The target is a carboxypeptidase regulatory-like domain-containing protein from Gimesia, possibly just one domain of it. The binder is a 113-residue nanobody.

Target sequence: MIRSGLFIGLLSLVLSGCGTQLGDEPSRRVVQGTVIYEEAPITDGLIRFTPLGEQGGPASSAYIKNGTFIIDHKGGVPLGKHRVQVEAYRPVDKKVEDSPMDDGPSTEQYLPDEWNSASTLEIQIEAGQEPHKHEFNLKK

Starting binder: QVQLQESGGGLVQPGGSLRLSCAASGTSASYHPMGWYRQAPGKERELVASIFRSIVLDYAESVEGRFTISRDNVKNTLYLQMNSLKPEDTAMYYCRDLYTDSWGQGTQVTVSS

Predicted structure:
Amino acid sequence: MIRSGLFIGLLSLVLSGCGTQLGDEPSRRVVQGTVIYEEAPITDGLIRFTPLGEQGGPASSAYIKNGTFIIDHKGGVPLGKHRVQVEAYRPVDKKVEDSPMDDGPSTEQYLPDEWNSASTLEIQIEAGQEPHKHEFNLKK
Amino acid sequence: QVQLQESGGGLVQPGGSLRLSCAASGTSASYHPMGWYRQAPGKERELVASIFRSIVLDYAESVEGRFTISRDNVKNTLYLQMNSLKPEDTAMYYCRDLYTDSWGQGTQVTVSS
């Protein structure tokens, strides 16, 4: 005896769409590398990647230690084009007389503005399983 | 060497606030990059927030807008202000000096009704 309930057999309508949007976070990639200024490693610095694309995303920053850095938390830096800014610091051999509030060690930022406030340095971060490796060679 | 001591953890209701402190010994630590990390039961330790000098480097997405990292260079103390706390914020919270790779012992934060 055949039943009239044949409409139920096609309930498995799957919408074949591009992209499963499980999260709001952009895709990311681990970034690591070196930073050299005038042929010397930056011992103590900061590197910042700021997204330039329409998709945007948060900036990513890392401390530069002895010329190296890595950004690997949350899967790394968002994919796409980024503006790159670098700051570097060194001790200042300067005596501040009659200043009771300046008891700590002094440092100065010593990179030219074209590597930080006026930077036009860019990098493209593309999808991949391996860390994105880059060598930043900065000049006066 | 840098020595780190966390405090300010405890039991709090959802929506409440806590302020964690991390006292660091050593004058040079005042400009080291510093971070707060947390480890929930059964999970890996994760970065919560980090700061270098007076510049915030990062916040975890799950805490952005609710947590604020700051430091007092005179007291050599790192802070984490935690507002709008949720049960998923329950974890052991650790202070880390990212230059020396030194860790504190941790302070427990428990968010439950």

The target's site consists mostly of strand residues, including nonpolar L46 and P91, aromatic Y63 and Y89, polar S61 and T107, and charged D44, R48 and K65. Its loops add H73, K74 and P105. Numbering runs sequentially along each chain and follows no antibody scheme.

Every structure and effect here comes from computed models and their comparison, not from measurement. Each trial mutates the best design so far, called the incumbent.

Problem 1. Should we worry about what R53V/D58E/Y59G/Y99L does to binding?

Solution. Yes, binding is predicted to worsen greatly, so the starting design stays. In the incumbent, R53 of CDR2 forms a salt bridge with target D44, lies against target Y89 and hydrogen-bonds to target T107. Binder D58, Y59 and Y99 meet target H73, K74 (faintly) and K65, respectively. The variant cannot be placed reliably, and no single mutation can be blamed.

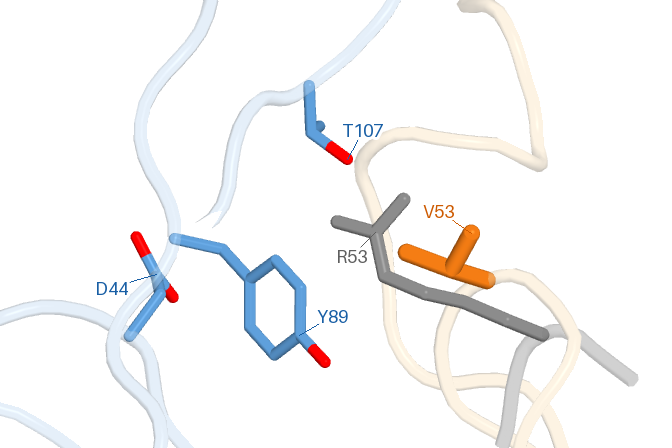
R53V beside target D44, Y89 and T107, with the old side chain gray, the new one orange and target residues blue. In every panel, a dashed line is a polar contact in that particular model; only those that persist from model to model count as bonds in the text.

Problem 2. Does V56H compromise binding?

Solution. No, predicted binding is about the same, and the incumbent stays. Neither valine nor histidine at this CDR2 position keeps a steady contact with the target, which probably explains the tolerance.

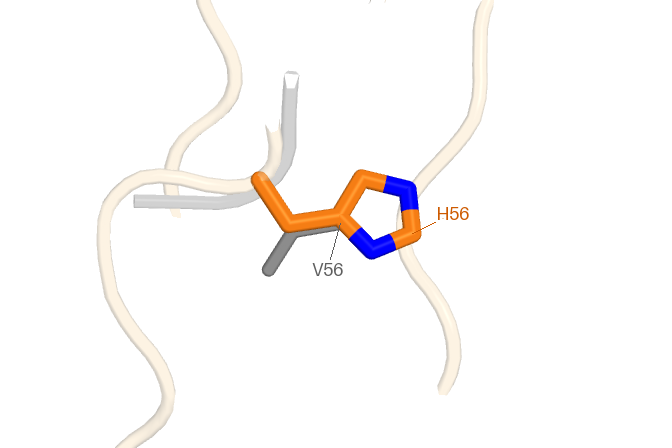
V56H, with no target residue near enough to draw.

Problem 3. Does Y99R make this a weaker binder?

Solution. No, it is predicted to be stronger, and Y99R is carried forward. In CDR3, tyrosine rests against target K65 and makes a backbone hydrogen bond to it. Arginine keeps that bond and adds a salt bridge with target D44. Binder D101 also gains a salt bridge with target K65, while binder L57 loses its packing against target S61. The new charge pairs likely outweigh that loss.

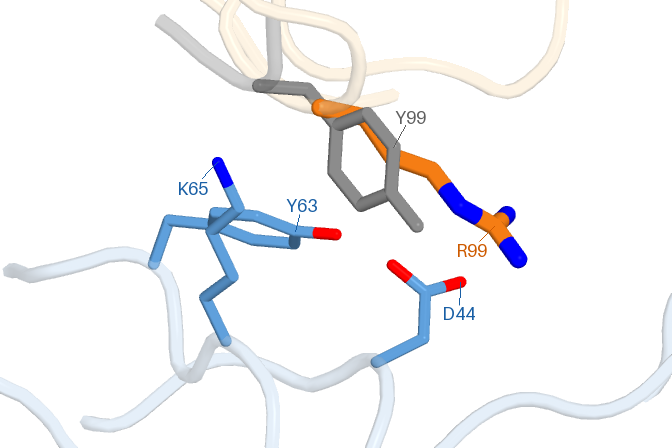
Y99R with target D44, Y63 and K65.

Problem 4. Briefly, what does Y31L do to binding?

Solution. It has little predicted effect and is not kept. The CDR1 tyrosine lies against target P105 and hydrogen-bonds to the backbone of target G104. Leucine retains only the proline contact, suggesting that the hydrogen bond is dispensable.

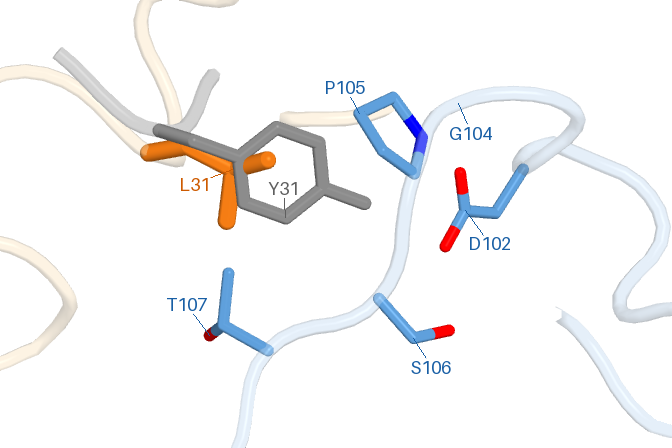
Y31L with target D102, G104, P105, S106 and T107.

Problem 5. Would you expect L57E to loosen the binder's hold?

Solution. Yes, the modelled hold loosens sharply, so L57 stays. This CDR2 leucine only grazes target L46, S61 and Y63, yet the glutamate variant finds no dependable position. Such light contacts hardly explain the loss; the cost may come from putting a charge beside a largely uncharged patch.

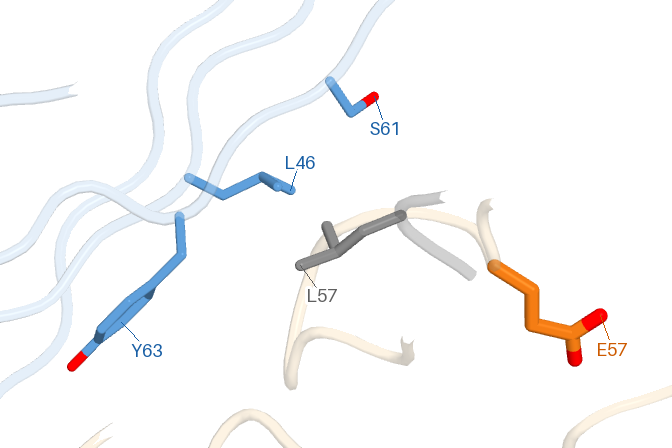
L57E laid onto the earlier design's pose, with target L46, S61 and Y63.

Problem 6. Is S28D/F52Q/D58S/L98N harmful or helpful to the complex?

Solution. It is predicted to be very harmful, and the incumbent stays. Beforehand, binder F52 nestles against target L46, Y63 and Y89, binder D58 touches and hydrogen-bonds to target H73, and binder L98 makes a backbone hydrogen bond to target K65. Binder S28 has no lasting contact. The variant's placement is uncertain. Lost aromatic packing is a plausible cause, but this trial cannot separate the mutations.

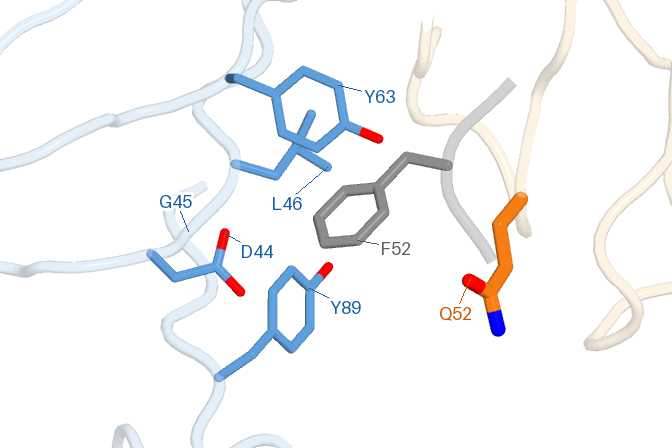
F52Q with target D44, G45, L46, Y63 and Y89.

Problem 7. Should we worry about what Y59F does to binding?

Solution. No, it seems to leave predicted binding alone, and Y59 stays. Tyrosine just brushes target K74, and phenylalanine makes no steady contact, so the hydroxyl appears to contribute little.

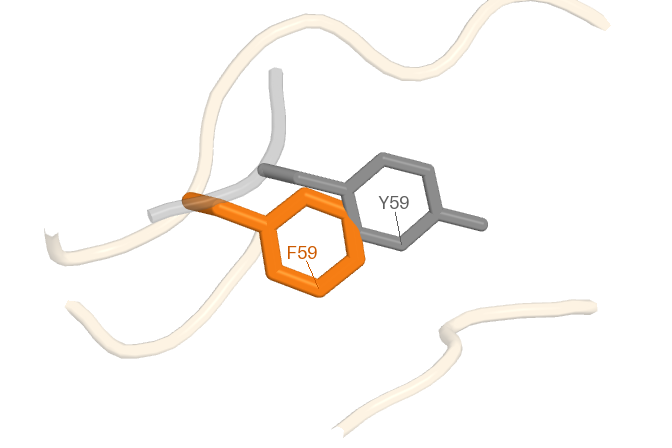
Y59F, with no target residue near enough to draw.

Problem 8. Does Y31D compromise binding?

Solution. No, computed binding is intact but no better, so the incumbent stands. Aspartate trades tyrosine's contacts with target G104 and P105 for hydrogen bonds to the backbones and side chains of target S106 and T107. These may only repay the cost of taking polar groups out of water.

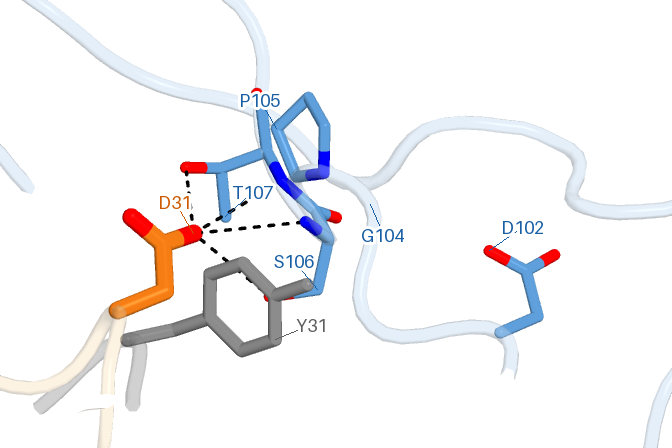
Y31D with target D102, G104, P105, S106 and T107.

Problem 9. Does T27Y/D58V make this a weaker binder?

Solution. No, it is predicted to be stronger, and both mutations join the incumbent. Binder position 27 has no steady contact before or after. At 58, valine gives up aspartate's hydrogen bond to target H73 but still lies against it, and binder L57 regains its packing on target S61. A nonpolar neighbour may suit the histidine ring, though neither mutation can be credited alone.

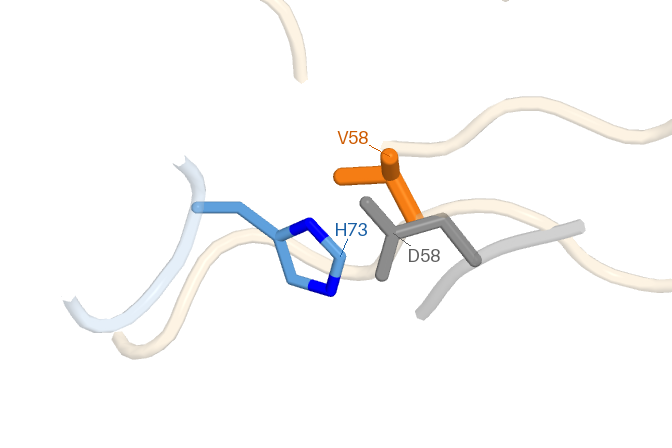
D58V with target H73.

Problem 10. Briefly, what does Y31L/I55D do to binding?

Solution. It severely impairs predicted binding and is dropped. In the incumbent, Y31 touches target P105, and I55 skims target L46 and R48. The variant has no trustworthy pose. Since Y31L alone is neutral on an earlier incumbent, suspicion falls on I55D: a carboxylate may fit poorly beside the target's leucine, despite the nearby arginine.

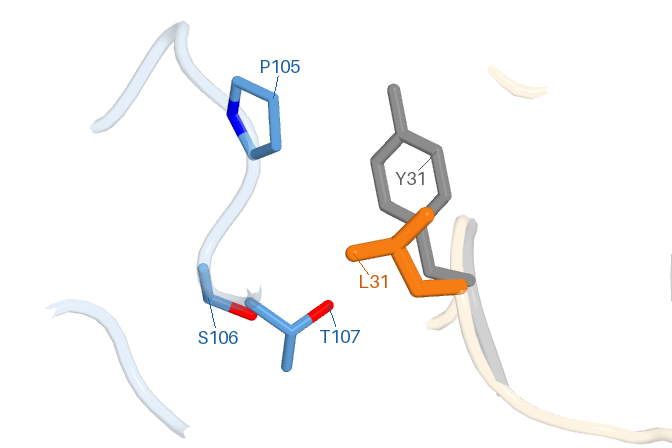
Y31L laid onto the earlier design's pose, with target P105, S106 and T107.

Problem 11. Would you expect R99D to loosen the binder's hold?

Solution. Yes, the predicted hold is far looser, and R99 stays. Aspartate gives up the salt bridge with target D44 and instead forms a salt bridge and a backbone hydrogen bond with target K65. Meanwhile, binder L98 and D101 lose their bonds to that lysine. The new pairing seems to displace existing partners while abandoning the target's aspartate.

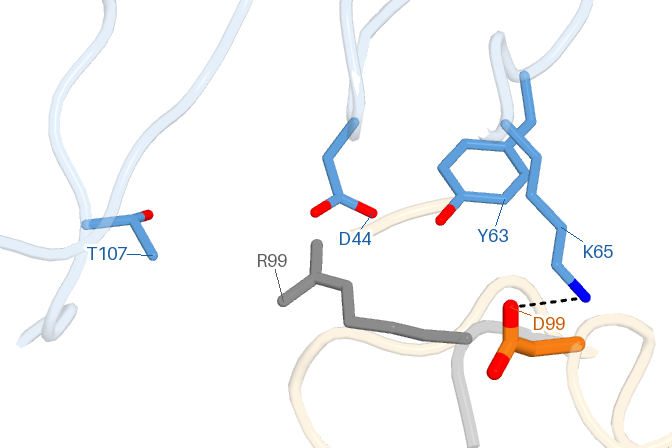
R99D with target D44, Y63, K65 and T107.

Problem 12. Is L57I harmful or helpful to the complex?

Solution. It is harmful in the prediction, so leucine stays. Leucine lies against target S61 and Y63, whereas isoleucine meets target L46 and S61. The two are similarly hydrophobic, so shape probably matters: branching nearer the backbone may cost the contact with the tyrosine.

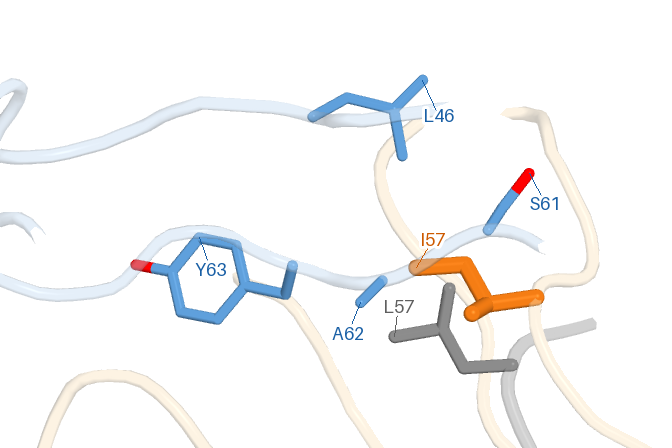
L57I with target L46, S61, A62 and Y63.

Problem 13. Should we worry about what F52Q does to binding?

Solution. Yes, binding is predicted to become far worse, and F52 stays. The phenyl ring sits against target L46, Y63 and Y89. Of these, glutamine keeps only Y63, adding a hydrogen bond to the backbone of target G45, and the binder shifts. That bond apparently cannot replace broad hydrophobic packing. This mutation could also account for the result of trial 6.

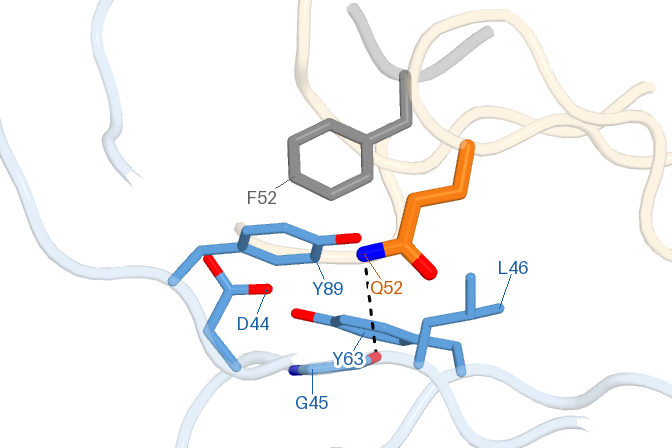
F52Q with target D44, G45, L46, Y63 and Y89.

Problem 14. Does A29F/F52Q compromise binding?

Solution. Yes, modelled binding is badly compromised, and neither mutation is kept. Glutamine again touches target Y63 and bonds to the backbone of target G45, losing target L46 and Y89. Neither alanine nor phenylalanine at binder position 29 engages the target steadily, so the added ring offers no apparent compensation.

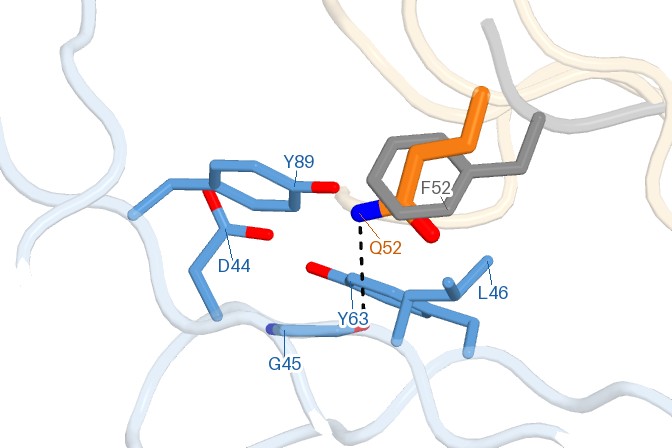
F52Q in the double mutant, with target D44, G45, L46, Y63 and Y89.

Problem 15. Does Y27H/S28I/A29G/Y31L make this a weaker binder?

Solution. No, it is predicted to be stronger, and the whole set is carried forward. Where binder Y31 touches target P105, L31 instead settles against target D44, Y89, P91 and T107. Binder H27, unlike the tyrosine it replaces, reaches target P105, and binder S30 gains a hydrogen bond to target T107. Binder positions 28 and 29 still make no steady contact. Y31L alone is neutral in trial 4, so its neighbours, perhaps including the flexible glycine, may let CDR1 adopt a new shape. The credit belongs to the combination.

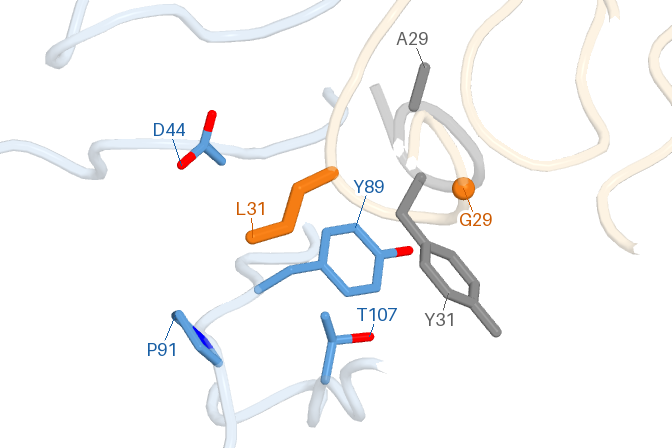
Y31L and A29G, with the old binder laid onto the new pose beside target D44, Y89, P91 and T107.

The best design overall carries T27H/S28I/A29G/Y31L/D58V/Y99R relative to the start. It is predicted to bind far better than the starting binder, with a confidently modelled interface.

Final binder: QVQLQESGGGLVQPGGSLRLSCAASGHIGSLHPMGWYRQAPGKERELVASIFRSIVLVYAESVEGRFTISRDNVKNTLYLQMNSLKPEDTAMYYCRDLRTDSWGQGTQVTVSS

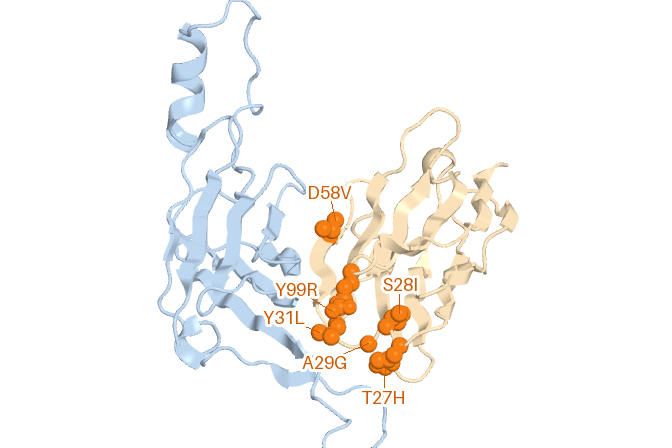
The whole final complex, with the target pale blue, the binder pale orange and side chains that differ from the start as orange spheres.

For this target, the predictions favor a hydrophobic centre flanked by matched charges. The centre calls for an aromatic F52 against target G45, L46, Y63 and Y89, together with leucine at binder position 57. Around them, binder P33, R53 and V58 rest on target Y63, Y89 and H73, respectively.

The favored charge pairs are binder R99 with target D44 and binder D101 with target K65, which also takes a backbone hydrogen bond from binder L98. Binder E64, in the framework, pairs with target K74. CDR1 fares best as a unit, with nonpolar L31 by target Y89 and P91, H27 on target P105 and the small, polar S30 bonded to target T107.

The predictions argue against glutamine at binder position 52, isoleucine at 57, and acidic residues at 57, 99 and probably 55. They also discourage adding a hydrogen bond or salt bridge at the expense of the central packing or the established charge pairs.